The binder covers a surface where helices meet β-strands on a Campylobacter acyl-CoA thioester hydrolase of the YbgC/YbaW family. The helices present acidic, amide and aliphatic side chains, while the strands offer a largely hydrophobic patch.

Target sequence: MKIFYYEFIVGEDAIDVNHHANNAHYVIWMQEAANAHSNAVGDLIETNLAQNRTWMVRRHEIDYLGQLFLGDKVRVKTWTQPEKRSCSKRFYEFSKDGAPVASAVTTYVFYDLARGRPIAIPPEIAKLYED

The 82-residue minibinder starts as: GEEEKARYQLRLALFFKVIDGLLSRFDDDEFSIRAVETLLYNALVTIRQLAKVSSGDLSGYEYDYRFYAAAMARKVREARAQ

This is the structural model for those sequences.
Amino acid sequence: MKIFYYEFIVGEDAIDVNHHANNAHYVIWMQEAANAHSNAVGDLIETNLAQNRTWMVRRHEIDYLGQLFLGDKVRVKTWTQPEKRSCSKRFYEFSKDGAPVASAVTTYVFYDLARGRPIAIPPEIAKLYED
Amino acid sequence: GEEEKARYQLRLALFFKVIDGLLSRFDDDEFSIRAVETLLYNALVTIRQLAKVSSGDLSGYEYDYRFYAAAMARKVREARAQ
Repeated sequence: MKIFYYEFIVGEDAIDVNHHANNAHYVIWMQEAANAHSNAVGDLIETNLAQNRTWMVRRHEIDYLGQLFLGDKVRVKTWTQPEKRSCSKRFYEFSKDGAPVASAVTTYVFYDLARGRPIAIPPEIAKLYED
Repeated sequence: GEEEKARYQLRLALFFKVIDGLLSRFDDDEFSIRAVETLLYNALVTIRQLAKVSSGDLSGYEYDYRFYAAAMARKVREARAQ
């Protein structure tokens, strides 16, 4: 499996009235990391959409282990594992200065938009995430 | 750089085009809602990424996002009234 690293700096858009990162904003960072990884391996959104296909999120699971504040530099370690014919799980480990701040899992389902149904992950897409 | 910016711009155009098509033939409430929500959320993420790699004006993309989010909300209300 390919491991991908995504880095960001916590901006004002992520901070709530309690002066730490809004827990819901982790979902945005997870999608940014996933998109960066898929771009890097060639699983391009535009290619899938041209074929009436898309990854759709079925579930996010997030464990909050620490807090993030404005200006924090965060590293996300992410990778995927196929689960079933149409499903793939994406794992995330968020860290700040080497210390864990969150871990997460997203369940993705590969869909045919024209039929409105899950379809098997094409082998040409699955291989992009393999070493 | 300029290649990454152009990719994000293309993605936004595709997201809004596909969303527009789904909303025009909105006849399967469960699937249509999930598909449009997914594509709108991806568009939002893409706007945020574009902002990080561009100093240009993004108000047009933000306007399109809000327009289609409102259109989806209207379609959901109409579907629930039936």

All structures and outcomes here are computed predictions, untested by experiment. The binder meets the target with its first two helices, and each variant makes its swaps in the best design so far and is compared with it.

Val18→Ala is classed as strongly affinity-enhancing in the prediction and is carried forward. On helix 1, valine has no steady target contact, and alanine only grazes target Leu49 and Leu113. Elsewhere, binder Leu22, Arg34 and Ala35 gain packing on target Leu113, Met56 and Tyr111, respectively. The smaller side chain may let both helices settle closer.

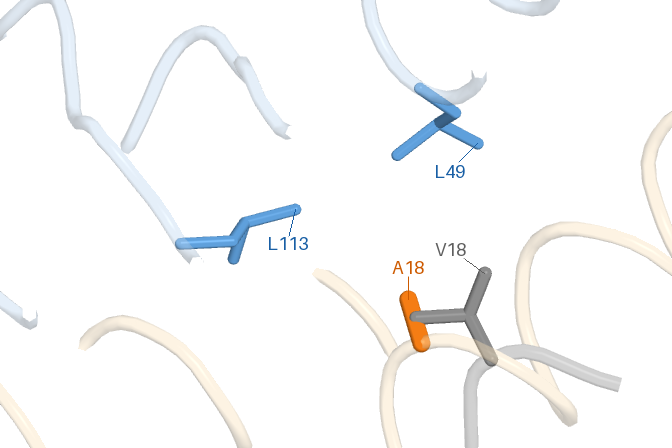
Val18→Ala, with the old side chain in gray, the new one in orange, and target Leu49 and Leu113 in blue. Dashes in these pictures mark polar contacts in a single prediction; the discussion ignores those that don't recur across predictions.

Against the best design so far, Leu22→Phe + Ala35→Ser + Tyr41→Leu is predicted to make a poorer binder. Binder positions 22 and 35 keep their partners, target Leu113 and Tyr111. On helix 2, Leu41 still rests against target Val27 and Gln31 but lacks tyrosine's hydrogen bonds to the backbone of Val27 and Ile28. No single swap can be assigned the loss.

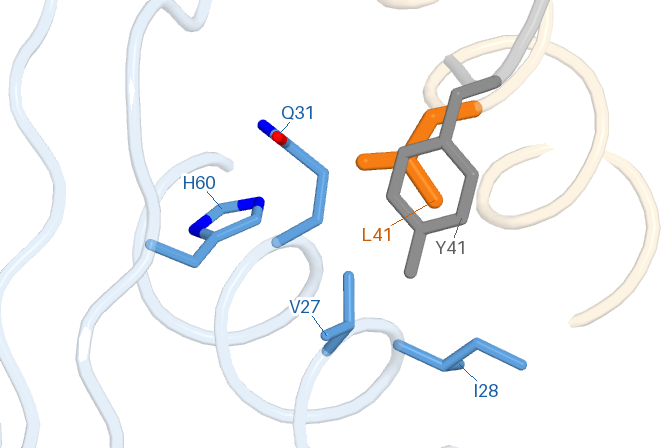
Tyr41→Leu beside target Val27, Ile28 and Gln31.

For Val45→Ser, the computed call is much weaker binding. Valine on helix 2 lies against target Gln31, whereas serine finds no steady partner, and binder Tyr41, Asn42 and Arg48 each lose some packing. A small hydrophobic side chain here seems to support the whole stretch.

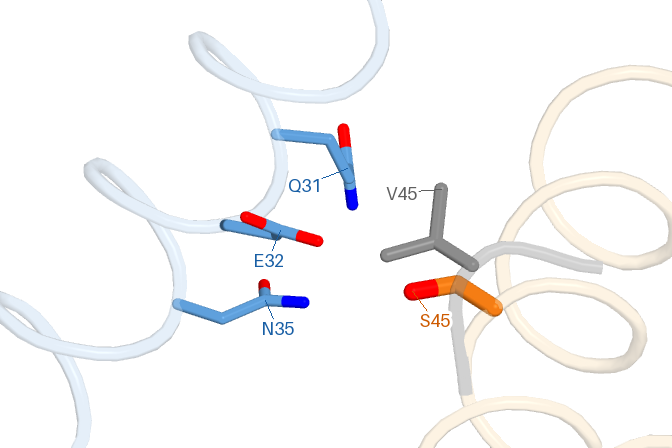
Val45→Ser near target Gln31, Glu32 and Asn35.

The predicted verdict on Leu22→Ala + Phe31→Ile + Thr38→Phe is greatly reduced binding. The original residues cover target Leu113, Met56, Tyr111 and Pro118, and binder Thr38 hydrogen-bonds to the backbone of target Val57. The variant cannot be placed reliably, so a poor fit to the strands is only a plausible explanation.

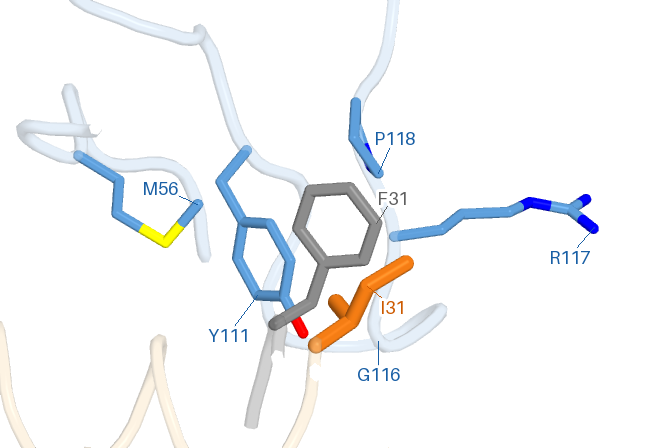
Phe31→Ile with target Met56, Tyr111 and Pro118.

Leu22→Val + Lys52→Met brings a large predicted affinity loss. One swap shortens the side chain touching target Leu113, and the other removes the charge that pairs with target Glu32. Either could matter, and no trustworthy bound structure emerges to show how.

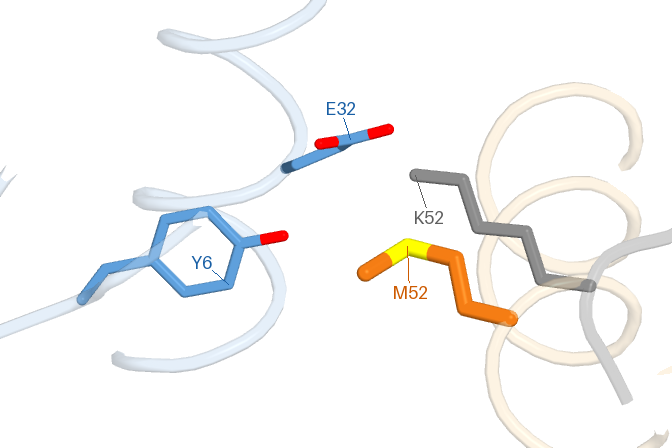
Lys52→Met near target Tyr6 and Glu32.

Predicted affinity for Ser32→Gln + Tyr41→Leu goes up sharply, and both swaps are kept. Binder Gln32, like serine, only brushes target Tyr111. Leu41 again gives up the backbone hydrogen bonds while staying against target Val27 and Gln31, and binder Ala35 and Val45 gain contact with target Met56 and Ile28, respectively. Those hydrogen bonds appear dispensable, which suggests that the earlier loss with Leu41 came from the accompanying swaps.

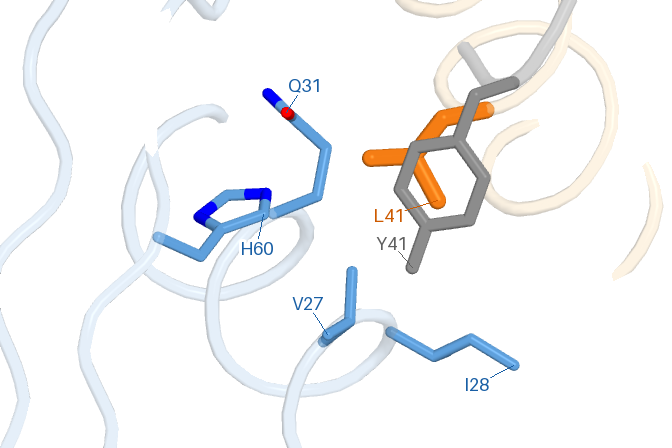
Tyr41→Leu among target Val27, Ile28, Gln31 and His60.

Asn42→Thr is classed as strongly affinity-reducing in the model. Asparagine, in the middle of helix 2, hydrogen-bonds to target Gln31 and Asn35, while threonine hardly reaches them, and helix 1 loses contacts too. An amide both donates and accepts hydrogen bonds, and the shorter, branched threonine probably cannot span these partners.

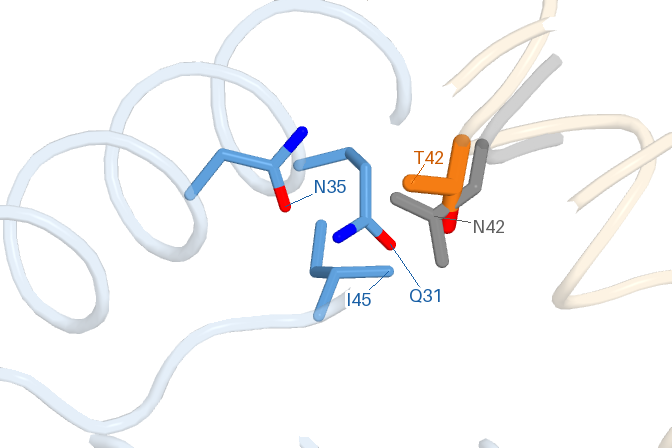
Asn42→Thr facing target Gln31, Asn35 and Ile45.

Phe15→Ile + Gln49→Arg + Met72→Phe is predicted to make a better binder than the best design so far, and all three swaps carry forward. Binder Ile15 keeps phenylalanine's hydrophobic partners, target Ile45 and Leu49. Binder Arg49 loses glutamine's faint contacts, and position 72, on helix 3, has no steady target contact before or after. Small gains and losses elsewhere do not clearly explain the improvement.

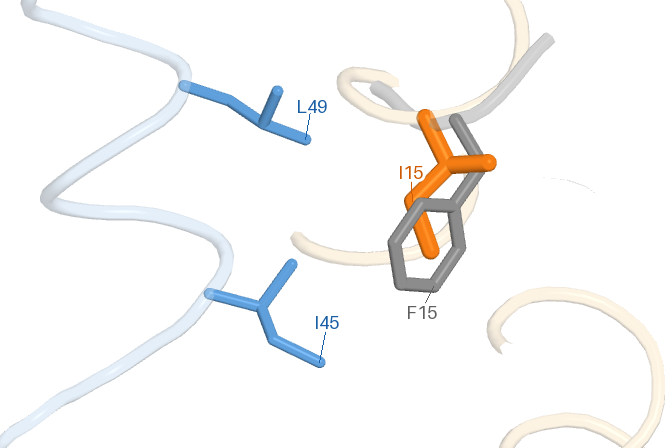
Phe15→Ile against target Ile45 and Leu49.

With Tyr8→Val + Leu22→Tyr + Ala35→Phe, the modelled call is weakened binding. Binder Val8 loses a glancing contact with target Asn39, and Tyr22 trades packing on target Leu113 for a hydrogen bond to Tyr111. Binder Phe35 reaches target Thr54 and Leu113 but leaves Met56. Helix 1 loses packing on target Glu46 and Leu49, perhaps because the added bulk shifts the binder.

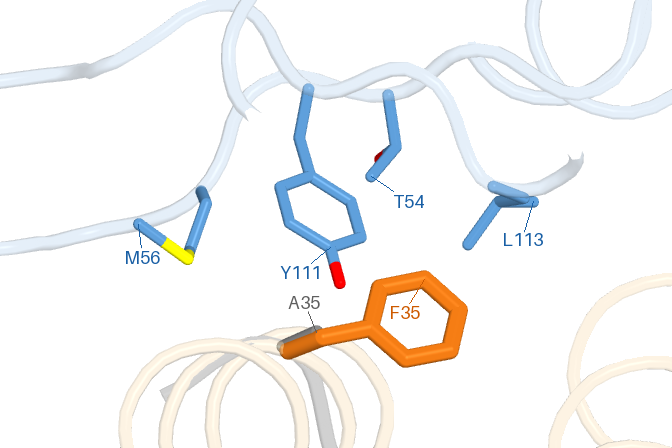
Ala35→Phe among target Thr54, Met56, Tyr111 and Leu113.

The computed verdict on Arg48→Lys is essentially unchanged binding, so arginine stays. Lysine at this helix 2 position keeps the salt bridges to target Asp13 and Glu32 but loses packing on Ile28. The positive charge appears to be what matters.

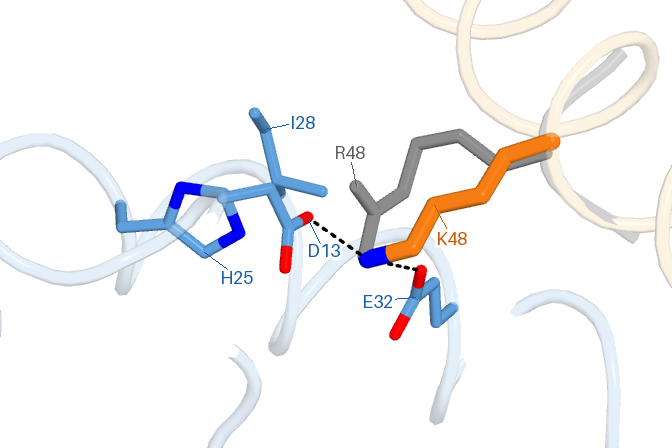
Arg48→Lys with target Asp13, Ile28 and Glu32.

Arg11→Tyr + Arg48→Thr gives a large loss in predicted affinity. On helix 1, tyrosine replaces the salt bridge to target Glu46 with a hydrogen bond and drops the bond to Asn39. Binder Thr48 loses the salt bridges to target Asp13 and Glu32. Binder Arg7 takes over Arg11's polar partners, apparently too little to offset removing two positive charges opposite an acidic surface.

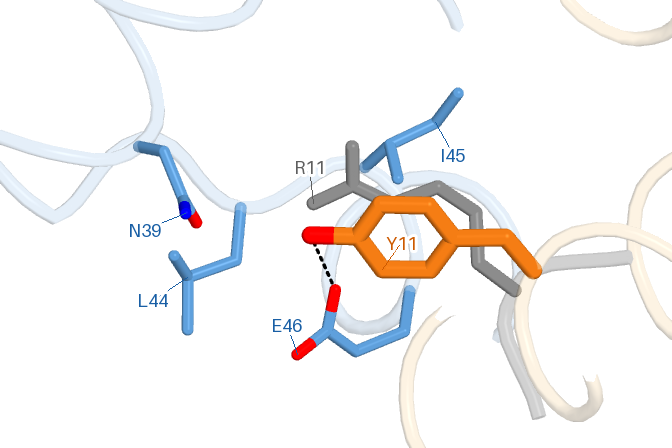
Arg11→Tyr beside target Asn39, Ile45 and Glu46.

Ala18→Asn + Arg34→Ile + Ala35→Phe is predicted to be strongly affinity-reducing. Binder positions 18 and 34 keep their partners and Phe35 adds target Thr54 and Leu113, yet binder Phe31 loses target Pro118. More contacts need not mean a better fit. Both variants with Phe35 fare worse, hinting at crowding, though neither isolates that swap.

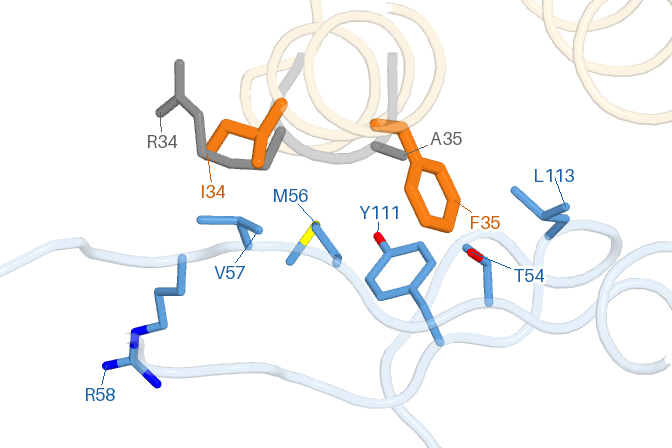
Ala35→Phe and Arg34→Ile near target Thr54, Met56, Tyr111 and Leu113.

Against the best design so far, Gln32→Ile + Val45→Arg is expected to make a far poorer binder. Binder Gln32 only skims target Tyr111, while Val45 sits against target Gln31 and Glu32. Arginine may be too large for that spot despite the nearby acid, but the variant's placement is too uncertain to tell.

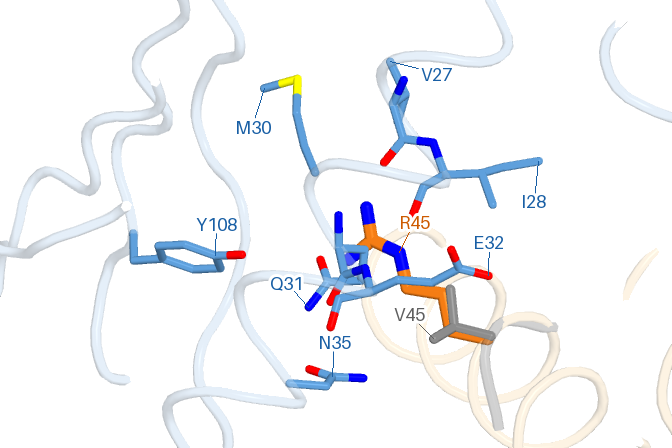
Val45→Arg, laid onto the earlier design's pose, with target Ile28, Gln31 and Glu32.

For Phe31→Asp + Arg34→Met + Thr46→Ile, the predicted call is much weaker binding. Binder Phe31 and Arg34 both lie on target Met56 beforehand, and Thr46 has no steady partner. The variant yields no dependable pose. A likely cause is the charged aspartate facing hydrophobic target Met56, Tyr111 and Pro118.

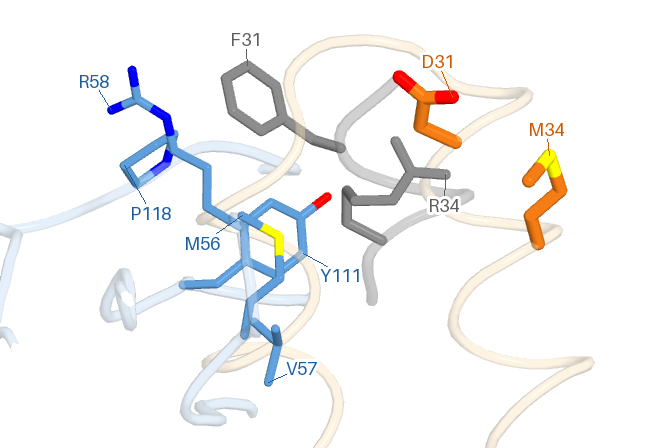
Phe31→Asp and Arg34→Met, laid onto the earlier design's pose, near target Met56, Tyr111 and Pro118.

The modelled verdict on Ile15→Met + Arg48→Val is reduced binding. Methionine keeps target Leu49 but loses Ile45, and valine loses all of arginine's contacts, including the salt bridges. Binder Asn42 also loses its hydrogen bond to target Gln31. The result fits a need for charge at position 48, although either swap may contribute.

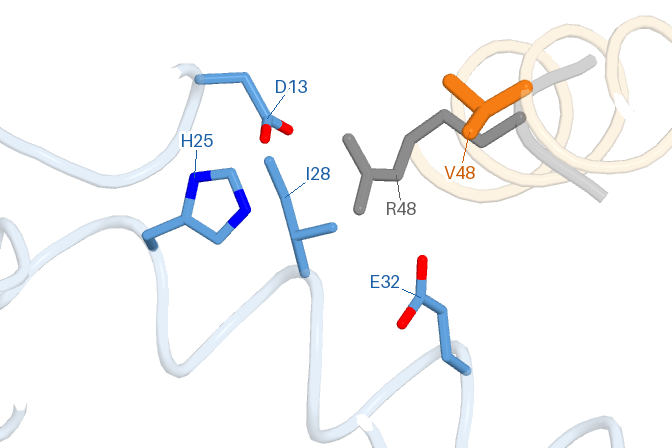
Arg48→Val facing target Asp13, Ile28 and Glu32.

Ala13→Asp + Ile19→Leu + Phe31→Trp comes out about level in predicted affinity and is not kept. Binder positions 13 and 19 have no steady target contact either way. Tryptophan covers target Met56, Tyr111 and Pro118 as phenylalanine does, suggesting that this patch accepts either aromatic side chain.

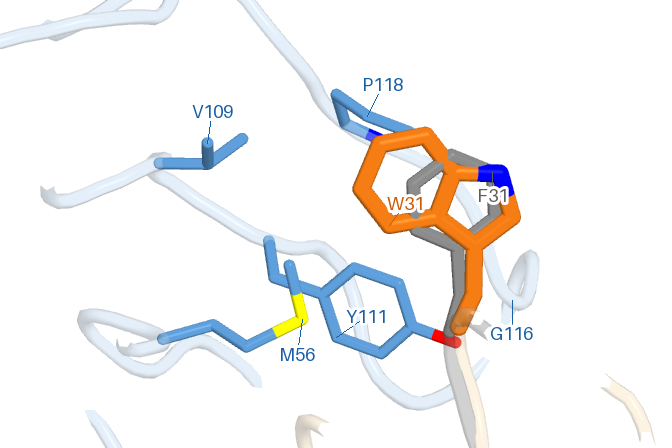
Phe31→Trp over target Met56, Tyr111 and Pro118.

Predicted affinity for Arg11→Tyr + Thr38→Leu goes down steeply. The swaps remove the charge that pairs with target Glu46 and the hydroxyl suited to bonding with the backbone of target Val57. With no reliable pose, the new contacts are unknown. Every variant that changes either position does far worse, but always with other swaps present.

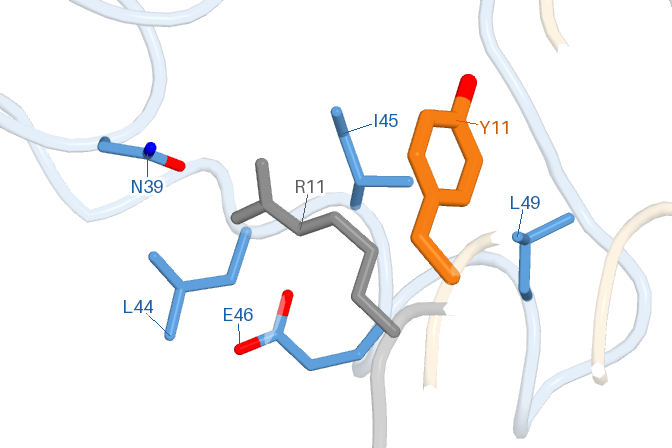
Arg11→Tyr near target Asn39, Ile45, Glu46 and Leu49.

The best design overall carries Val18→Ala + Ser32→Gln + Tyr41→Leu + Phe15→Ile + Gln49→Arg + Met72→Phe. It is predicted to bind far better than the start, through a confidently modelled interface.

Final sequence: GEEEKARYQLRLALIFKAIDGLLSRFDDDEFQIRAVETLLLNALVTIRRLAKVSSGDLSGYEYDYRFYAAAFARKVREARAQ

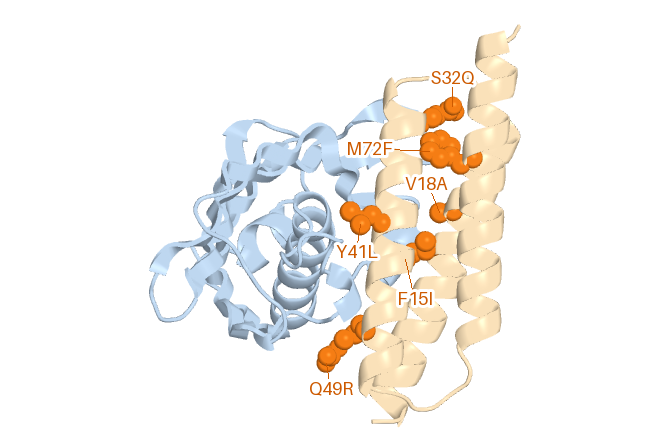
The final complex, with the target in pale blue, the binder in pale orange, and side chains that differ from the start as orange spheres.

Against the target's helices, the predictions favor positive charge at both ends of the site: binder Arg11 for target Glu46, and arginine or lysine at binder position 48 for target Asp13 and Glu32. Between them, they favor the amide of binder Asn42 for target Gln31 and Asn35, flanked by hydrophobic binder Leu41 and Val45, with binder Ile15 on target Ile45 and Leu49. Toward the strands, they favor a binder with an aromatic ring at 31, threonine at 38, leucine at 22 and small side chains at 18 and 35.

Single swaps support the preferences at binder positions 18, 42, 45 and 48, and the rest are inferred from combined swaps. The predictions argue against adding bulk at 18 or 35, putting polar side chains at 31 or 45, removing the hydrogen-bonding groups at 38 and 42, and neutralizing 11 or 48.